The target is a STAS/SEC14 domain-containing protein from Myxococcota.

Target sequence: MVTVENREGRLIEVRQTGRVTVEELQASFPVFQRILSSKRERFVMATDWRGMRVLDSKTSEFLLGIMRDKNDRIERQVLVMDPSAVMGLQVHRLFKDAGGESRAVFESPDQARAWLDGVLTPLEMGSLRRFLTAGMAA

Starting minibinder sequence: MEEKLTPEQDERYDILKDKLDEEGYKLAKKIFGEKLSPEAQDLFFAVMDIASDILYDFILSQN

Folding the sequences together gives this model.
Amino acid sequence: MVTVENREGRLIEVRQTGRVTVEELQASFPVFQRILSSKRERFVMATDWRGMRVLDSKTSEFLLGIMRDKNDRIERQVLVMDPSAVMGLQVHRLFKDAGGESRAVFESPDQARAWLDGVLTPLEMGSLRRFLTAGMAA
Amino acid sequence: MEEKLTPEQDERYDILKDKLDEEGYKLAKKIFGEKLSPEAQDLFFAVMDIASDILYDFILSQN
Repeated sequence: MVTVENREGRLIEVRQTGRVTVEELQASFPVFQRILSSKRERFVMATDWRGMRVLDSKTSEFLLGIMRDKNDRIERQVLVMDPSAVMGLQVHRLFKDAGGESRAVFESPDQARAWLDGVLTPLEMGSLRRFLTAGMAA
Repeated sequence: MEEKLTPEQDERYDILKDKLDEEGYKLAKKIFGEKLSPEAQDLFFAVMDIASDILYDFILSQN
């Protein structure tokens, strides 16, 4: 499952759960592009991978391609994941290989939110808090 | 992977895949050290891809 939403200002909220495929990433890509095209400013991305399975290499390489292509449009990305050594390895490799903009990964939603403090407006922060709370219920 | 698993097969695959990843990573660290080199990481994920494809096909064949 992949969802992409822009509910407040420059904040993009991405949730990925289960066994995510290239096909699912492709299906969500038009929404992502539409959001990026809606403003000239760079966006801030919150990505929730809690409940997502480790990606196979084909899918992670496809995602890496997207990340590299959109580096200029993303000011900062925070990622939240479940405690997992293998997922942690995958995320750190992905972020390293993508290069470019500021990216960080956390197991704590509170730390993820704190890392974006001063970057987001109060309305965007409120949306982020709701988004991260909704992921805990999943 | 061209054919789809049933919901029951999908759950079984996911459970086994998680265990495979966890045990494979423990083994990789035992062989190559706690901090895997980039090359060891590449090997680990390549082996996991192969093992996962075999697991998928095996579970699919149980249909």

However plausible, the structures and binding effects described here are computed predictions, not measurements.

## Round 1

Y25->I + Q41->R is predicted to weaken binding severely. In the starting binder, Y25 on helix 1 rests against target A85, V86 and L89, while Q41 on helix 2 touches target L89 and hydrogen-bonds to R93. The variant cannot be placed reliably on the target. Isoleucine may fit the hydrophobic patch poorly, and arginine may repel target R93, but the two effects cannot be separated. The starting design remains the parent sequence.

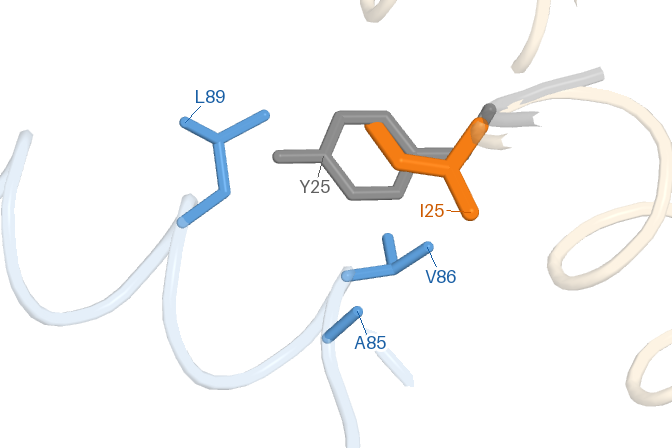
Y25->I beside target A85, V86 and L89, with the old side chain in gray, the new one in orange and target residues in blue. Here and below, any dashes link polar atoms that lie close in one sampled model; the description keeps to bonds found in a majority of the models.

## Round 2

D14->N + Y25->L is predicted to improve binding. On helix 1, N14 gives up aspartate's salt bridges to target R19 and R53, but hydrogen-bonds to the first and still lies against the second. Binder L25 keeps tyrosine's contacts with target A85 and V86 and loses L89. Leucine favors helices and may suit this nonpolar patch, though either substitution could account for the gain. Both enter the parent sequence.

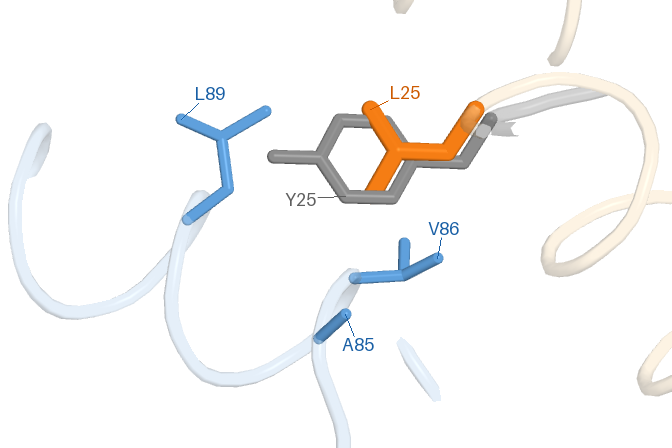
Y25->L with target A85, V86 and L89.

## Round 3

A strongly deleterious effect is predicted for L25->M + D49->N, and neither substitution is kept. In the parent sequence, L25 covers target A85 and V86, and D49 on helix 2 hydrogen-bonds to target S57, including its backbone. No dependable complex emerges for the variant. A neutral amide may accept those bonds less well than a carboxylate, and flexible methionine may be a poor substitute for leucine.

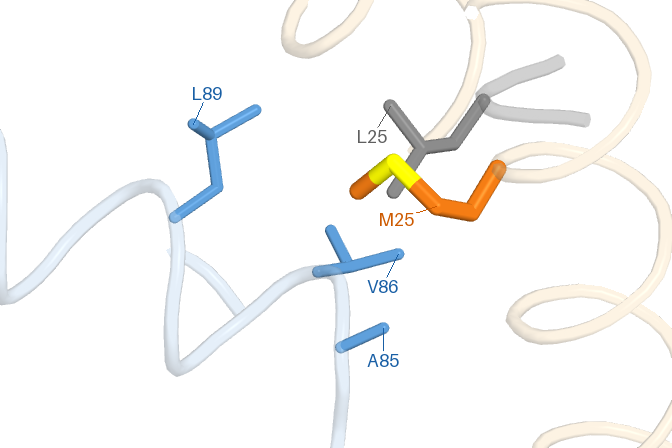
L25->M next to target A85, V86 and L89.

## Round 4

D10->E + D21->Y + Q41->E is predicted to impair binding. Binder E41 turns the hydrogen bond with target R93 into a salt bridge, and Y21 reaches target V54 as well as V86. However, E10 loses the salt bridge to target R19, binder Y13 leaves that arginine, and binder K17 brings a like charge close to it. Binder F44 also comes off target V86 and L89. These costs may outweigh the new contacts, and the parent sequence stands.

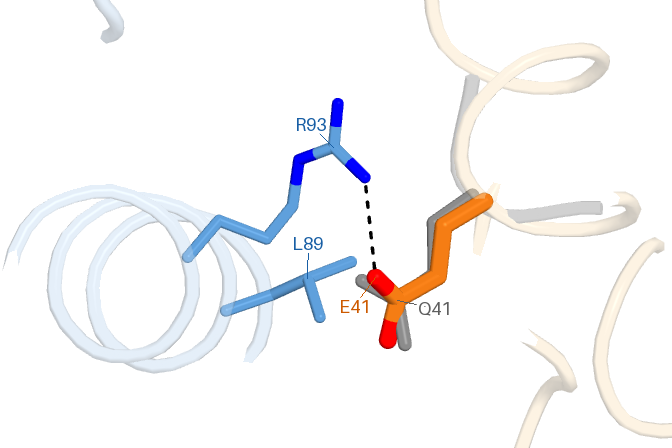
Q41->E with target L89 and R93.

## Round 5

With D21->G + D49->M, binding is predicted to diminish sharply. Binder D21 lies against target V86, whereas glycine only grazes A85 and V86 and may loosen helix 1. Methionine cannot reproduce the hydrogen bonds to target S57 and settles against target R19, V54 and D56. The binder shifts, and its D10, Y13 and N14 lose their interactions with target R19. The pair is discarded.

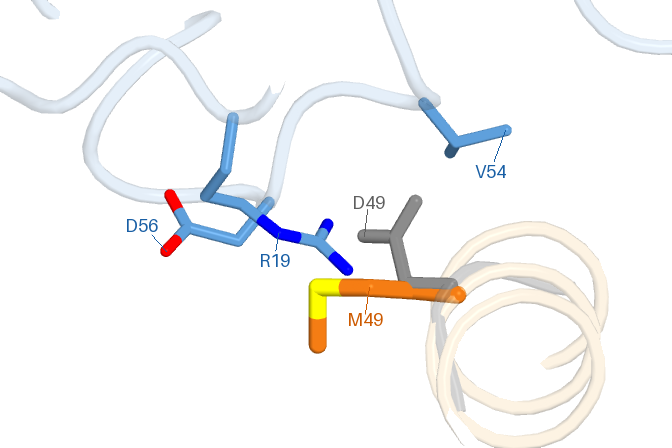
D49->M near target R19, V54 and D56, with the old binder overlaid on the new pose.

## Round 6

D10->E + K17->E + M48->H is predicted to boost binding. Neither K17 nor M48 contacts the target consistently, but E17 on helix 1 forms a salt bridge with target R53, and H48 on helix 2 meets target V54. Binder F45 also gains target V54 and V86, while E10 loses its salt bridge and merely brushes target G18. Reversing a charge beside an arginine plausibly helps, although its effect is not isolated. All three substitutions join the parent sequence.

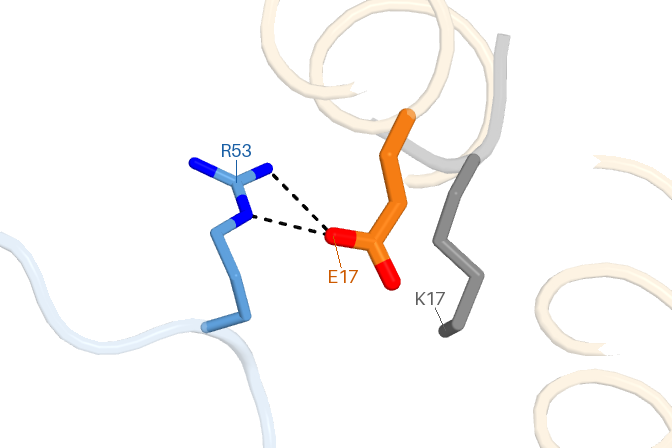
K17->E beside target R53.

## Round 7

L27->I + Q41->D + S52->N is predicted to be deleterious and is not carried forward. Binder position 27 makes no lasting target contact in either form, and position 52 only skims target R19. D41 still touches target L89 but loses glutamine's hydrogen bond and packing with R93, perhaps because aspartate is too short despite its complementary charge. Binder D53 and Y56 also lose their contacts with target R19.

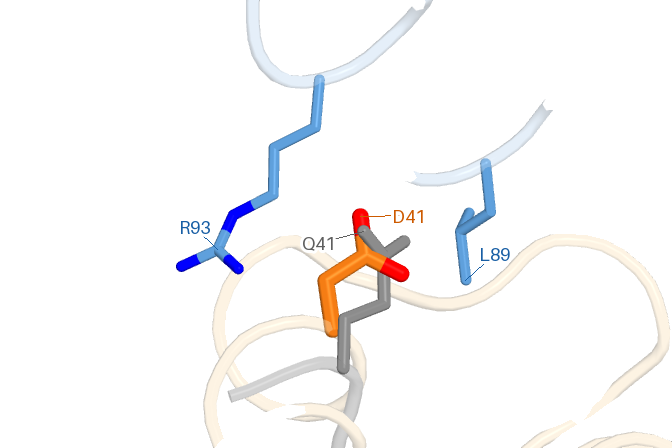
Q41->D with target L89 and R93.

## Round 8

E2->T + D49->N is predicted to weaken binding, so the parent sequence is unchanged. Binder position 2 lies in a loop with no persistent target contact, making position 49 the likelier cause. Asparagine still touches target D56 and hydrogen-bonds to S57, but loses aspartate's packing against that serine and the bond to its backbone. This suggests that the site prefers a carboxylate to an amide of similar size.

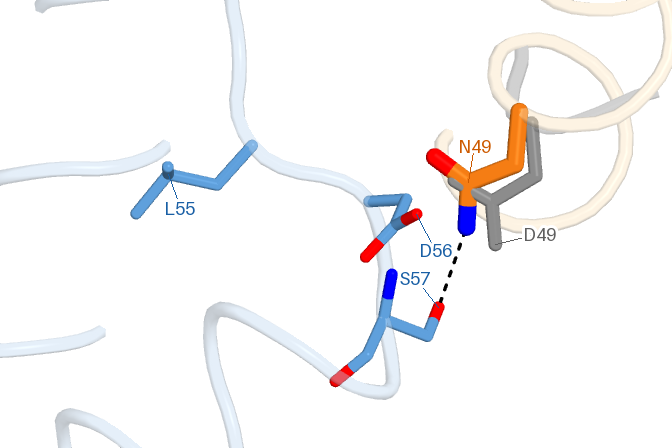
D49->N alongside target L55, D56 and S57.

## Round 9

F44->I + D49->Y is predicted to impair binding greatly. On helix 2, I44 touches target V86 as phenylalanine does. Y49 lies against target R19 and D56, without aspartate's hydrogen bonds to S57. Helix 1 also changes partners: binder D21 gains bonds to target S84 and A85, while binder Y13 leaves target R19. The bulky tyrosine may force this rearrangement. Neither substitution is retained.

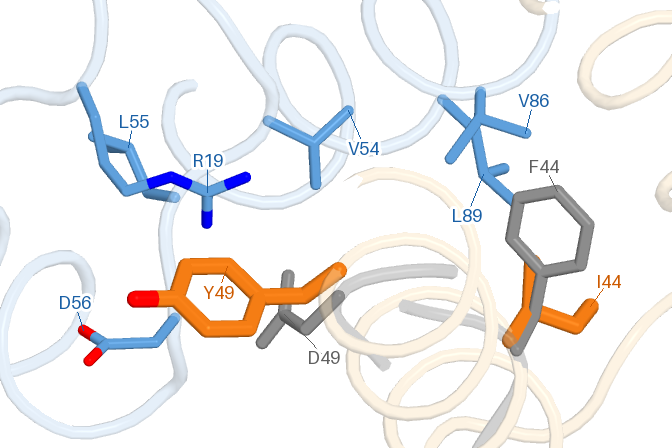
F44->I + D49->Y among target R19, V54, L55, D56, V86 and L89, with the old binder overlaid on the new pose.

## Round 10

Binding is predicted to diminish with E10->I + Q41->R, and the parent sequence stays. Binder I10 loses only a glancing contact with target G18. R41 remains against target L89 but no longer touches or hydrogen-bonds to R93, as might be expected of two positive side chains. As in round 7, binder D53 and Y56 also disengage from target R19, so the cost may extend beyond position 41.

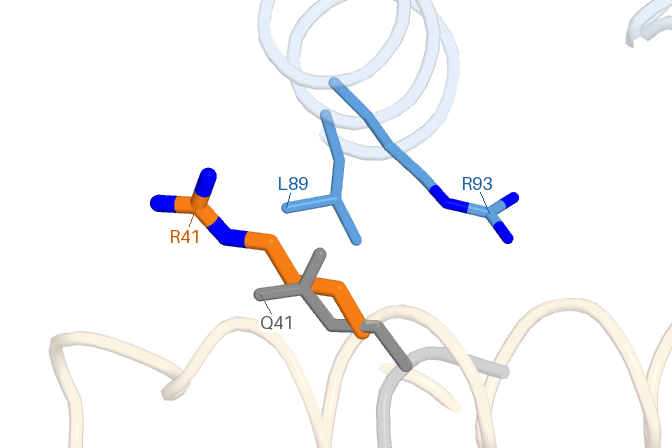
Q41->R next to target L89 and R93.

## Round 11

D18->E + Q41->W + F44->W is predicted to be highly deleterious and is dropped. In the parent sequence, D18 forms a salt bridge with target R53, Q41 engages target L89 and R93, and F44 sits against target V86. The variant has no trustworthy docked arrangement to compare. Two tryptophans on neighboring turns of helix 2 may crowd the interface, and the longer acid may be misaligned with target R53.

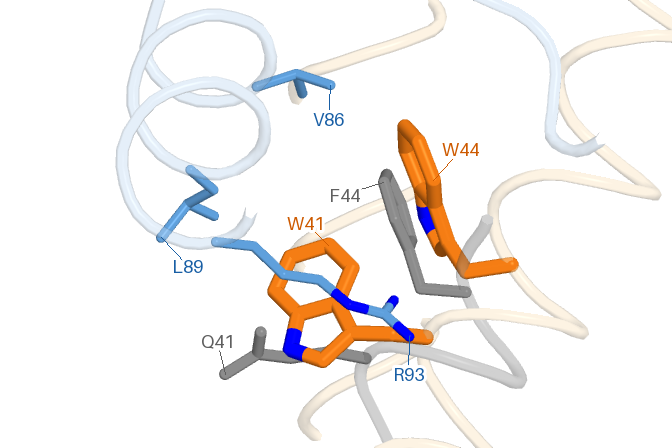
Q41->W + F44->W with target V86, L89 and R93.

## Round 12

P38->D + S52->T is predicted to strengthen binding. Near the start of helix 2, proline hardly reaches target R93, whereas D38 nestles against it, makes a backbone hydrogen bond with it and forms a salt bridge with target K96. Binder T52 loses serine's faint contact with target R19. The new acid beside two basic residues is the likelier source of the gain, though it is not tested alone. Both substitutions pass into the parent sequence.

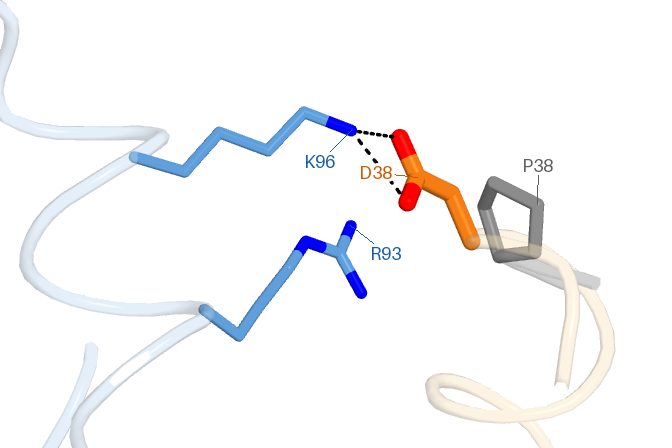
P38->D beside target R93 and K96.

## Round 13

Y13->W + D49->Y is predicted to diminish binding markedly. Binder W13 preserves the ring contact with target R19. Y49 still touches target D56 and S57, but its hydrogen bonds go to target S60 and Q90 instead of S57. Binder D38 and Q41 also lose their hydrogen bonds with target R93. Together with round 9, this suggests that tyrosine's new contacts cannot replace those of aspartate. The parent sequence is kept.

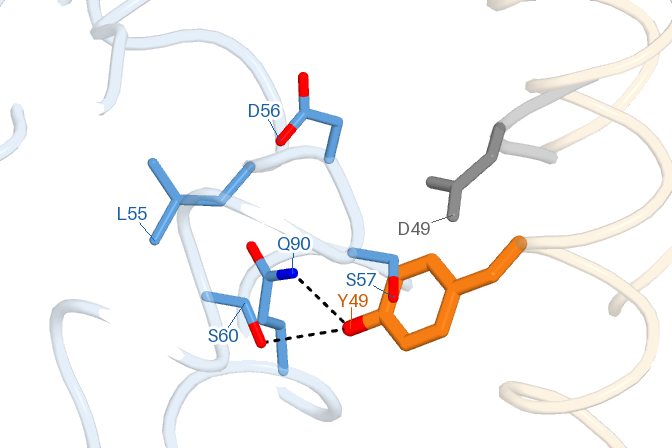
D49->Y with target L55, D56, S57, S60 and Q90.

## Round 14

For N14->L + D18->P + F45->L, the prediction is severely impaired binding. Binder L14 retains little of asparagine's contact with target R53, and P18 removes a salt bridge to the same arginine while probably distorting helix 1. On helix 2, L45 keeps target L89 and Q90 and adds R93, but lacks phenylalanine's reach to V54 and V86. Any of the three could contribute, and none is adopted.

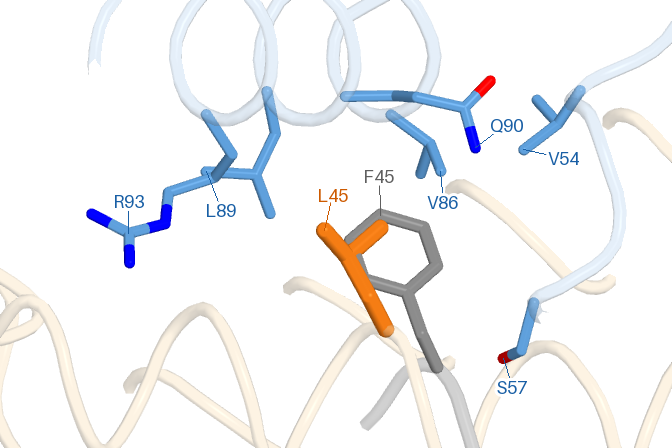
F45->L amid target V54, S57, V86, L89, Q90 and R93.

## Round 15

N14->D + F44->K is predicted to weaken binding drastically and is set aside. In the parent sequence, N14 rests on target R53 and F44 on target V86, but the variant's placement is too uncertain to assign contacts. Since D14 forms salt bridges in the starting design, suspicion falls mainly on K44, which would put a charge against a hydrophobic surface.

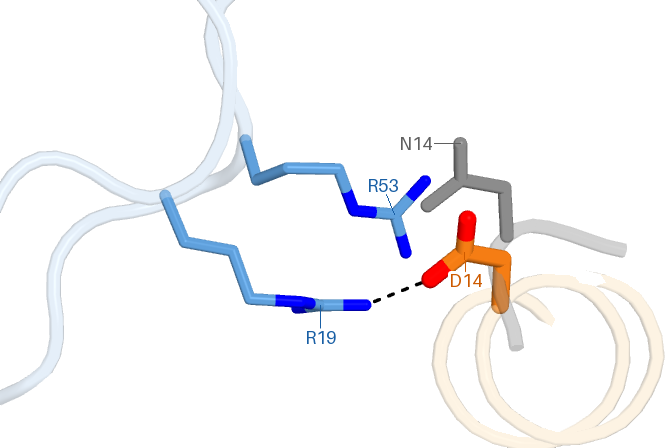
N14->D near target R19 and R53.

## Round 16

D18->E + F44->A + Y56->H is predicted to be strongly deleterious, leaving the parent sequence as it is. The substitutions affect the binder's salt bridge from D18 to target R53 and its aromatic contacts with target V86 and R19, and no reliable complex is obtained. Alanine may leave a gap beside target V86. However, D18->E also appears in round 11, so the loss cannot be assigned to position 44 alone.

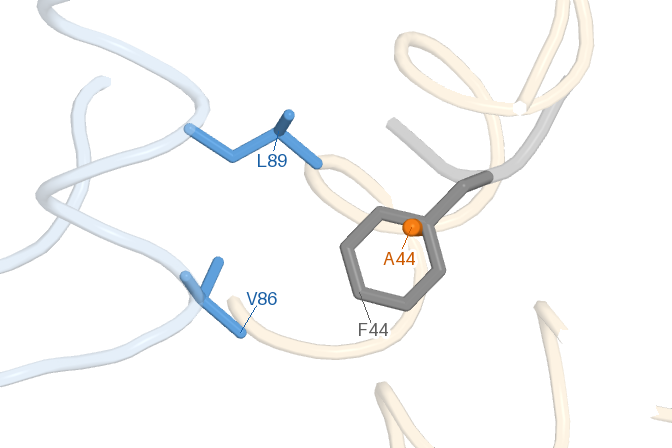
F44->A with target V86 and L89.

## Final design

The best design is the parent sequence from round 12, predicted to bind far better than the start. It carries D10->E + D14->N + K17->E + Y25->L + P38->D + M48->H + S52->T.

Final sequence: MEEKLTPEQEERYNILEDKLDEEGLKLAKKIFGEKLSDEAQDLFFAVHDIATDILYDFILSQN

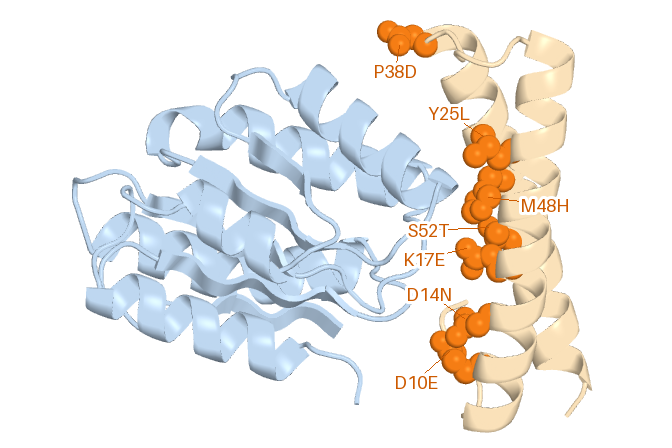
The whole final complex, with the target in pale blue, the binder in pale orange and side chains that differ from the start as orange spheres.

## What the target wants

The predictions favor a hydrophobic center flanked by acidic and polar side chains. Binder L25, F44, F45 and H48 together cover target V54, A85, V86 and L89, with D21 also touching V86. Leucine at 25 and phenylalanine at 44 and 45 are the best-supported choices, although every alternative is tested alongside other substitutions.

Around that center, binder E17 and D18 pair with target R53, which also touches binder N14. Binder Y13 and Y56 lie against target R19, and in the final model binder E10 forms a salt bridge with it. Binder D38, Q41 and D42 engage target R93, with D38 also reaching target K96. Position 49 appears to need aspartate for its hydrogen bonds to target S57, as every variant replacing it is predicted to bind less well.

The predictions argue against bulky residues at binder position 49, arginine at 41, a charge or a large change of size at 44, and glycine or proline within helix 1. Extra negative charge is not sufficient in itself: designs gaining acids at 17 and 38 are favored, while those exchanging Q41 for either acid are not.